# Shaping a minibinder against glucosamine-6-phosphate isomerase

The target, glucosamine-6-phosphate isomerase from Staphylococcaceae: MALNFRIYETKHDADLFLADQLRKQISLNPDSTLVLDLNDTLDNAYDYLIGEVNNHPVNLANVKLLLANGDGGAKFNALDIPEQQIRNVKSDDDLNRYLDKKEKVNVAVLNLDHEFKGFKSGSSDDLFKAKELFIYASGSGASETVRKLYDADMSKDSPLSKVKNHRMVTVILDAEAASKLDRDIREFYTYKFA

The starting minibinder, 83 residues long: SLFEELARSAADYIESNIDDPEFFRRTLREGAQDLIRLGKFYGRPDAEREARRILEEAERAGDDQEARRRAFERMKRLVERLV

Computed backbone of the complex, before any changes:
Amino acid sequence: MALNFRIYETKHDADLFLADQLRKQISLNPDSTLVLDLNDTLDNAYDYLIGEVNNHPVNLANVKLLLANGDGGAKFNALDIPEQQIRNVKSDDDLNRYLDKKEKVNVAVLNLDHEFKGFKSGSSDDLFKAKELFIYASGSGASETVRKLYDADMSKDSPLSKVKNHRMVTVILDAEAASKLDRDIREFYTYKFA
Amino acid sequence: SLFEELARSAADYIESNIDDPEFFRRTLREGAQDLIRLGKFYGRPDAEREARRILEEAERAGDDQEARRRAFERMKRLVERLV
Repeated sequence: MALNFRIYETKHDADLFLADQLRKQISLNPDSTLVLDLNDTLDNAYDYLIGEVNNHPVNLANVKLLLANGDGGAKFNALDIPEQQIRNVKSDDDLNRYLDKKEKVNVAVLNLDHEFKGFKSGSSDDLFKAKELFIYASGSGASETVRKLYDADMSKDSPLSKVKNHRMVTVILDAEAASKLDRDIREFYTYKFA
Repeated sequence: SLFEELARSAADYIESNIDDPEFFRRTLREGAQDLIRLGKFYGRPDAEREARRILEEAERAGDDQEARRRAFERMKRLVERLV
């Protein structure tokens, strides 16, 4: 399966696209469970999400936010999500503790880094089984890893291969993160945020 | 060629999602939009026009799974013609 890349000229537009997608997911399914990687690269996207929800309210009463790879969840208190539905998760065991038996993660937002294990503490299988994945990378420091993702051998048992094999994945990049992809690929996958 | 690779990738992505009605609808729409852009990018106005007709057909299908599958079959024929 080919990856669905979305390259935006600026990080700002990539952040806006991600925020728009997350708000739309919640609007479509007010019972969504979302995993949000708390990597600093994504902070502005989450600020924009909070702003979008405030400007275009959605039903948050049954939304679960599972916060990975960090301790900073206080900004999400600006949303009308009940406190018990916002949890920090560090492993598949944590993830499974907070989900009902048949419940799946609807959307996982993950920062693409060199090792790309899902959790900083260790590899995850269950994050990569979310119904939909948004993989985010920004800046020239990510460009080599983005190229490795594009080139990844789907027959391997690796995190990059899991992403490439996933049935519903969007890879959101700014132009700098995409800079090591071939020119035709960059031109084809470059979008403008409306 | 890169054109052939991207066209096949769009079809494969949709094929992976046929068993989920919401994902099938979304990927078919996105795949048709991708083929429109491919036609523009590589100077193929015949492919662009056909991809636009496929997008219209996919949108008209709504929740009709049989109509949606017909639009996808039409897309697969377009991809075959382009490769």

The binder's first two helices span two target patches. Around target Arg167 and Met168, binder Tyr13, Phe23 and Thr27 provide packing, while Asn17, Asp19 and Arg26 make polar links. Along the target helix bearing Phe188 lie binder Leu2, Leu6, Asp34, Arg37, Leu38 and Phe41.

All structures and binding outcomes here are computed, and none has been measured. Each design alters the parent sequence, the best one so far. Residues belong to the binder unless marked as the target's.

## Around target Arg167 and Met168

Problem: What happens on changing serine 9 to valine, tyrosine 13 to tryptophan and phenylalanine 23 to glutamine?

Solution: Predicted affinity falls. Trp13 hydrogen-bonds to the backbone of target Arg167 but gives up tyrosine's packing against target Asn4 and Met168, and Asn17 loses a hydrogen bond to that arginine. Gln23 keeps target Met168 but leaves Lys131. The new bond may not repay the lost packing.

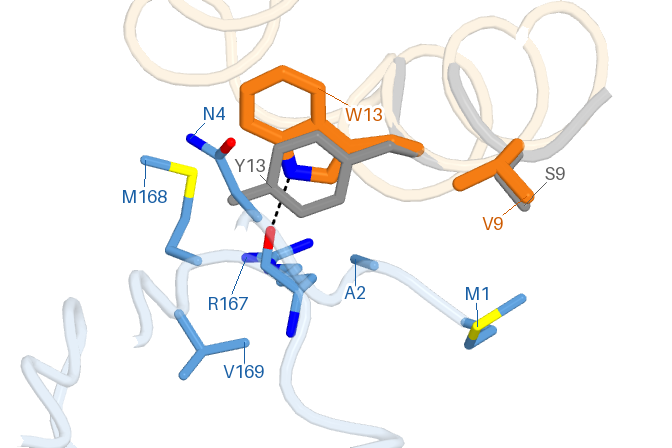
Tyrosine 13 to tryptophan and serine 9 to valine near target Ala2 and Arg167, with old side chains gray, new ones orange and target residues blue. In every panel, a dashed line is a polar contact in that particular model; the text goes by what most predictions agree on, which may be fewer bonds.

Problem: What about asparagine 17 to glycine with phenylalanine 23 to tyrosine?

Solution: The pair is predicted to be tolerated, and the parent sequence stays. Asn17's and Asp19's links to target Arg167 disappear. In possible compensation, Tyr23 preserves the ring's packing and hydrogen-bonds to the backbone of target Asn106, while Ser16 and Glu22 gain polar contacts.

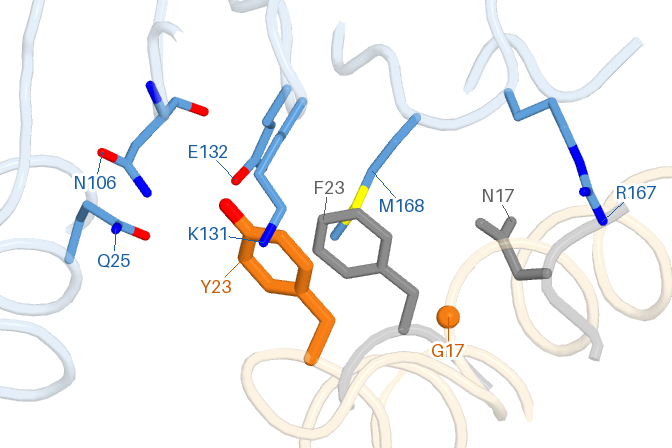
Phenylalanine 23 to tyrosine and asparagine 17 to glycine near target Asn106, Arg167 and Met168.

Problem: How does a design with serine 9 to alanine, phenylalanine 23 to alanine and tyrosine 42 to glutamate fare?

Solution: Predicted affinity falls sharply, and no reliable complex emerges. Ser9 and Tyr42 only graze the target, so a likely cause is losing the ring that covers target Lys131 and Met168.

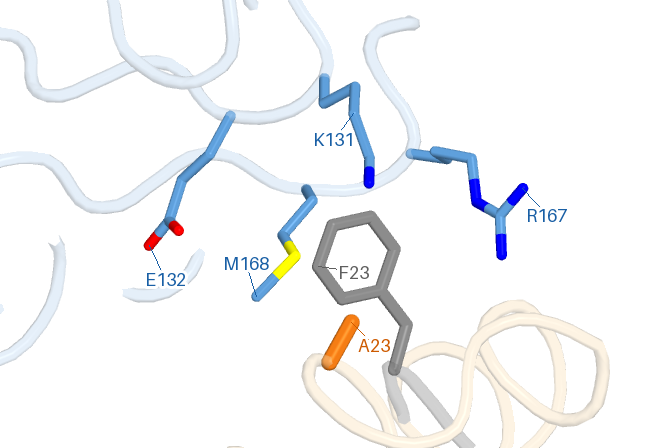
Phenylalanine 23 to alanine beside target Lys131 and Met168.

Problem: And phenylalanine 23 to isoleucine, phenylalanine 41 to tyrosine and tyrosine 42 to glutamine?

Solution: This is predicted to be severely damaging, leaving the binder's placement uncertain. Isoleucine branches near the backbone and may fit poorly against target Met168, while Phe41's packing against target Glu187 may be disturbed. Both this design and the previous one also replace Tyr42, which could matter more than its light contact suggests.

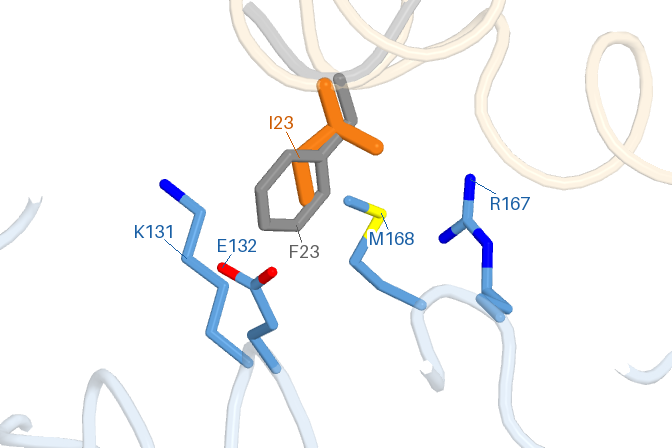
Phenylalanine 23 to isoleucine beside target Lys131 and Met168.

Problem: What follows from tyrosine 13 to threonine, asparagine 17 to glutamine and phenylalanine 41 to histidine?

Solution: The set is predicted to impair binding. The shorter Thr13 loses tyrosine's packing, and Gln17 and Asp19 both disengage from target Arg167. His41 adds contact with target Phe188 and Ser9 bonds to the backbone of target Ala2, apparently without making up the difference.

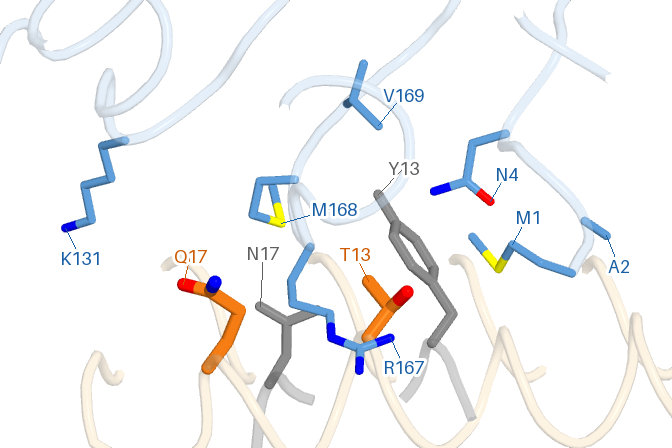
Tyrosine 13 to threonine and asparagine 17 to glutamine near target Asn4, Arg167 and Met168.

## Across both patches

Problem: What comes of serine 16 to alanine with arginine 37 to lysine?

Solution: Predicted affinity rises, and this becomes the parent sequence. Arg37 lies against target Phe188 and Tyr191, hydrogen-bonding to the latter; Lys37 instead bonds to the backbone of target Phe188 while still packing there. Ala16, like serine, only brushes target Arg167, but Asp20 gains a salt bridge to target Lys131. Either substitution could be responsible.

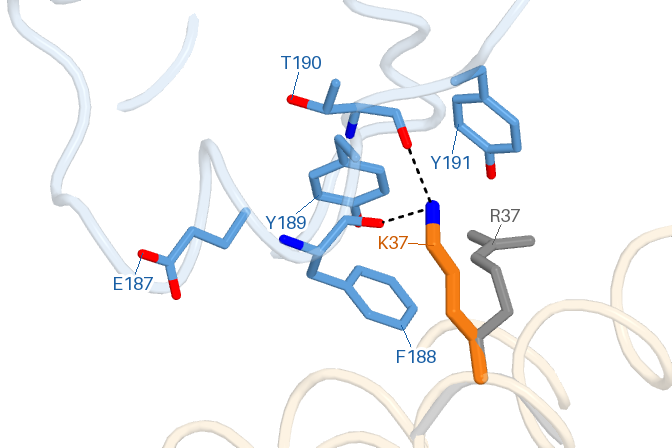
Arginine 37 to lysine beside target Phe188 and Tyr191.

Problem: How does the interface respond to asparagine 17 to alanine and glutamate 30 to isoleucine?

Solution: The pair is predicted to be damaging. Ala17 cannot make asparagine's hydrogen bonds to target Arg167. Where Glu30 skims target Asn4, Ile30 rests on target Arg6 and Phe17, and the binder shifts. Glu22 gains polar links, but Thr27 leaves target Met168 and Asp34 leaves target Phe188, seemingly a poor exchange.

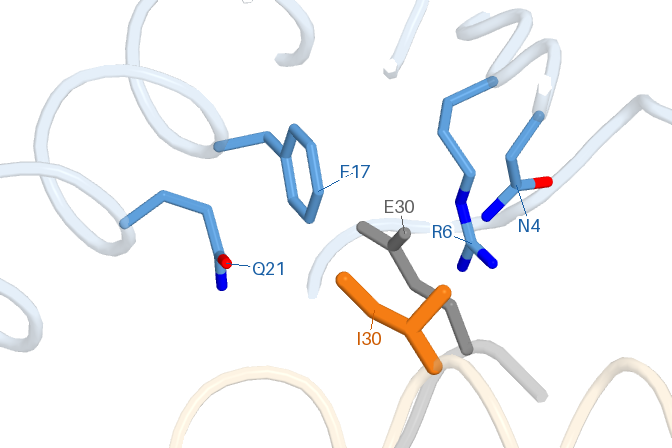
Glutamate 30 to isoleucine near target Arg6 and Phe17, with the old binder overlaid on the new pose.

Problem: What about aspartate 20 to tyrosine with arginine 26 to lysine?

Solution: Predicted affinity falls. Lys26 retains the salt bridge to target Glu132 and adds contacts with target Gln21 and Met168. Tyr20, however, trades the bridge to target Lys131 for packing against target Arg167, which loses its bridge to Asp19. These basic target residues probably prefer acidic partners.

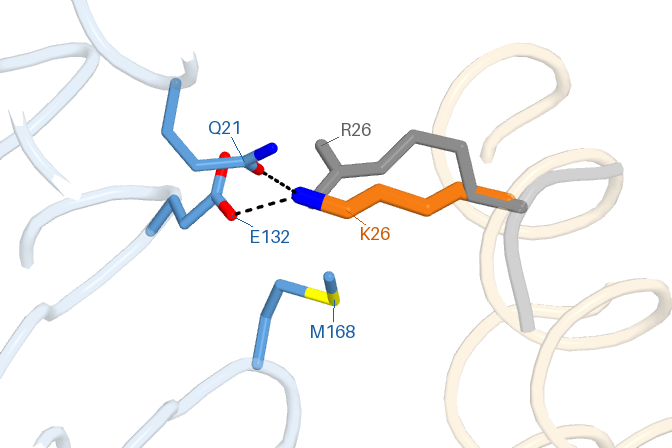
Arginine 26 to lysine among target Gln21, Glu132 and Met168.

Problem: What do asparagine 17 to phenylalanine and lysine 37 to alanine do?

Solution: They are predicted to impair binding greatly, with no dependable pose to inspect. Neither new side chain can hydrogen-bond, so the parent's links to target Arg167 and Phe188 presumably fail together.

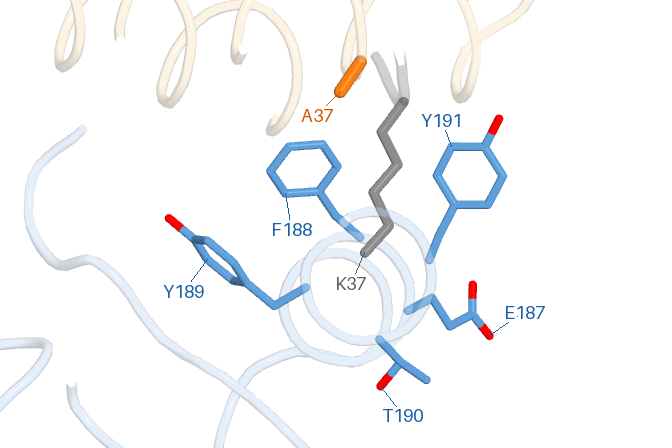
Lysine 37 to alanine beside target Phe188.

Problem: Where do tyrosine 13 to arginine, phenylalanine 23 to leucine and phenylalanine 41 to arginine lead?

Solution: They are predicted to improve binding, and all are carried forward. Arg13 keeps tyrosine's packing, reaches target Ala2, and hydrogen-bonds to target Thr170 and the Val169 backbone. Leu23 preserves phenylalanine's contacts. Arg41 forms salt bridges with target Asp184 and Glu187, where Phe41 offers only packing. Arginine's long stem and charged tip plausibly suit both sites.

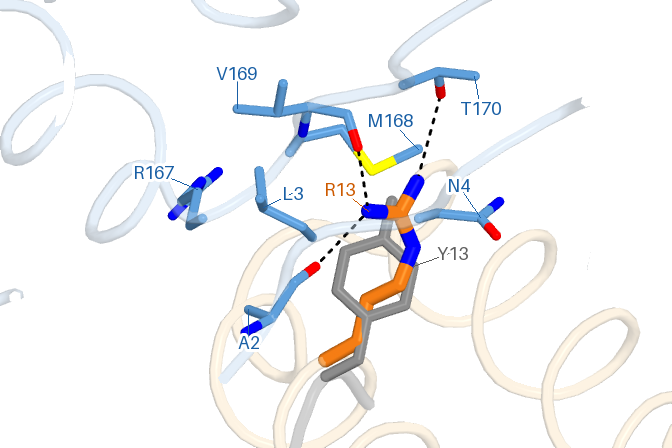
Tyrosine 13 to arginine near target Asn4, Met168, Val169 and Thr170.

## Around target Phe188

Problem: What is the effect of aspartate 34 to valine with lysine 37 to isoleucine?

Solution: Predicted affinity falls. Both positions still lie against target Phe188, but Ile37 cannot bond to its backbone. That loss may explain the result, as may placing two beta-branched residues in a helix.

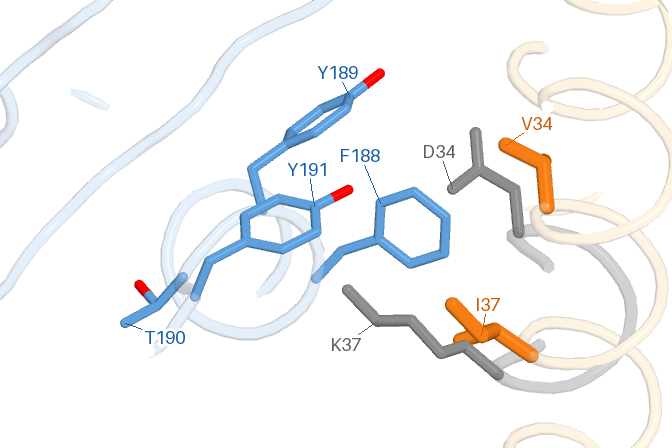
Lysine 37 to isoleucine and aspartate 34 to valine beside target Phe188.

Problem: And aspartate 34 to asparagine, glutamate 48 to alanine and alanine 67 to arginine?

Solution: Predicted affinity is essentially unchanged, so the parent sequence stays. Asn34 meets target Phe188 as aspartate does, and positions 48 and 67 make no lasting target contact. Glu30 gains a hydrogen bond to target Asn4 without evident benefit.

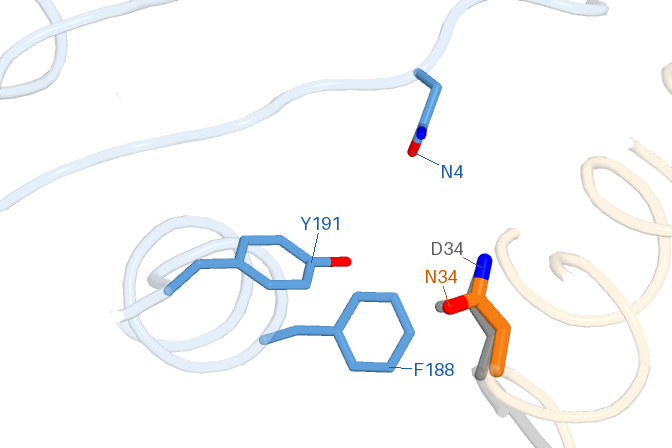
Aspartate 34 to asparagine near target Asn4 and Phe188.

Problem: What if isoleucine 14 to proline accompanies aspartate 34 to asparagine?

Solution: The pair is predicted to be advantageous and enters the parent sequence. Neither residue at 14 steadily touches the target, and Asn34 stays against target Phe188. Arg13 gains target Met1 but leaves Met168, and Glu22 leaves target Leu28. These contacts do not explain the gain, and proline usually strains a helix.

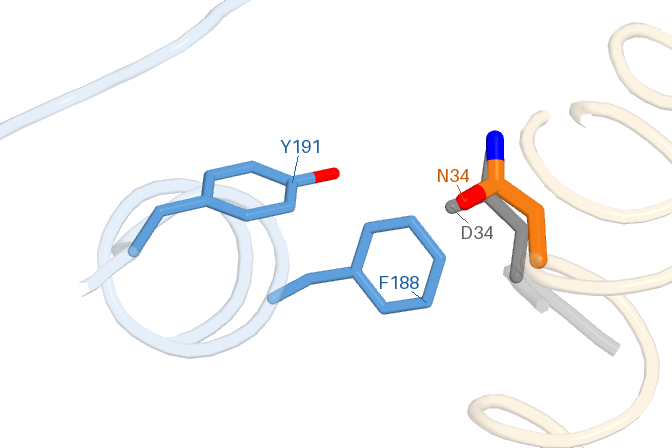
Aspartate 34 to asparagine beside target Phe188 and Tyr191.

Problem: How does aspartate 20 to asparagine fare alongside arginine 41 to lysine?

Solution: The design is predicted to impair binding. Lys41 preserves the salt bridge to target Glu187, but neutral Asn20 loses the one to target Lys131, and Leu23 also parts from that lysine. The missing charge at 20 is the likelier cause.

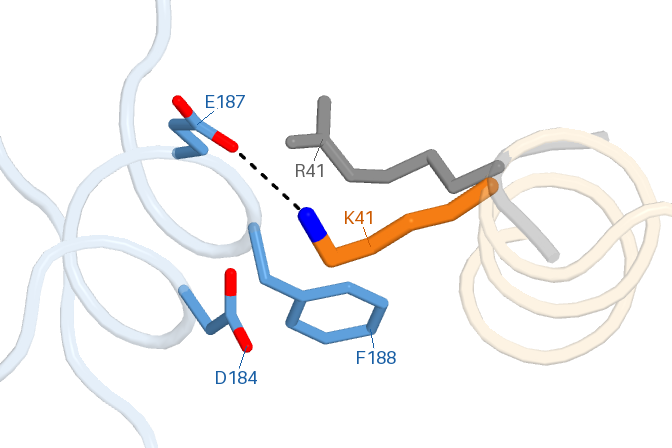
Arginine 41 to lysine beside target Asp184 and Glu187.

Problem: What follows from leucine 6 to aspartate and glutamate 30 to asparagine?

Solution: Predicted affinity falls steeply, and the binder cannot be reliably placed. Glu30 is peripheral, whereas Leu6 nestles against target Phe188 and Tyr189. Burying a charge beside those rings is probably costly.

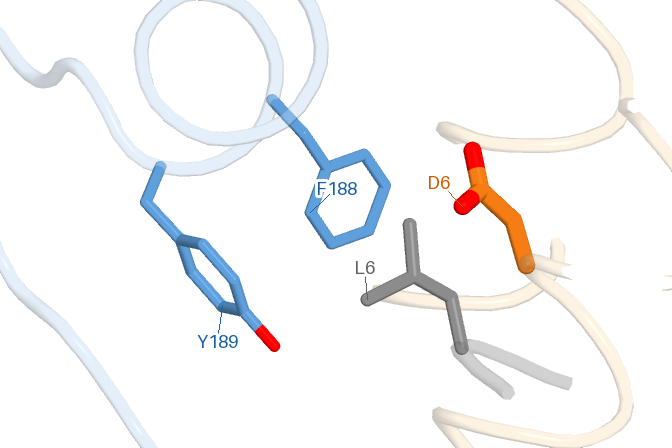
Leucine 6 to aspartate beside target Phe188 and Tyr189, with the variant overlaid on the earlier pose.

Problem: What about serine 9 to alanine, asparagine 34 to aspartate and arginine 41 to methionine?

Solution: These are predicted to be tolerated but are not carried forward. Ala9 loses serine's bond to the backbone of target Ala2, and Arg13 its bond to target Val169. Asp34 keeps target Phe188, while Met41 replaces a salt bridge with packing against target Glu187 and Phe188. New contacts from Asp12, Arg13 and Ala16 may help balance the losses.

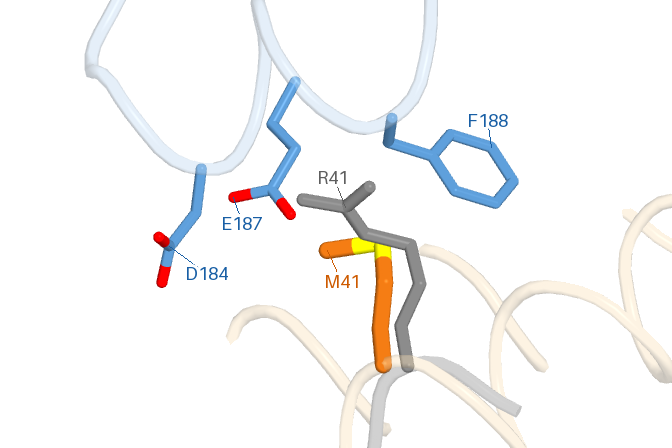
Arginine 41 to methionine beside target Glu187 and Phe188.

## The whole interface

The best design overall: SLFEELARSAADRPEANIDDPELFRRTLREGAQNLIKLGKRYGRPDAEREARRILEEAERAGDDQEARRRAFERMKRLVERLV

It carries Arg13, Pro14, Ala16, Leu23, Asn34, Lys37 and Arg41. Its interface is confidently modelled, and its predicted binding is far better than the starting design's.

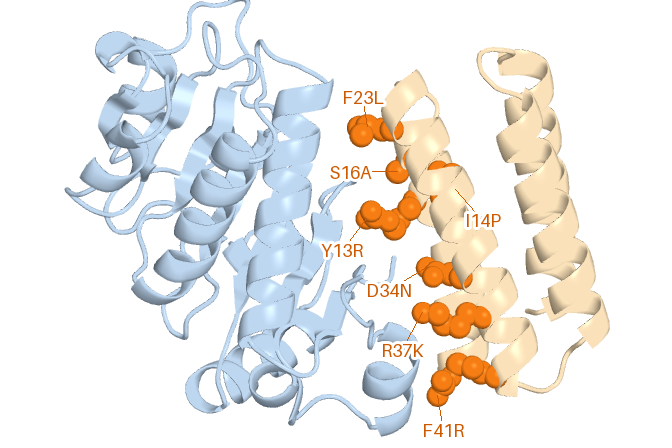
The final complex, with the target pale blue, the binder pale orange and side chains that differ from the start as orange spheres.

Because substitutions come in groups, preferences at single positions remain inferences. Around target Phe188, the predictions favor hydrophobic Leu6, aspartate or asparagine at 34, and a long hydrogen-bond donor such as Lys37. Leu2 and Leu38 also pack along this helix but are untested. Position 41 accommodates arginine or methionine, so charge there appears optional.

Around target Arg167 and Met168, they favor Arg13 for packing and hydrogen bonding, Asn17 for its amide, and leucine or an aromatic ring at 23. Acidic Asp19 and Asp20 complement target Arg167 and Lys131, and a basic residue at 26 meets target Glu132.

The predictions disfavor designs that put a charge at 6, neutralize 20, place alanine or isoleucine at 23 while replacing Tyr42, or remove hydrogen bonds at 17 or 37 without compensation.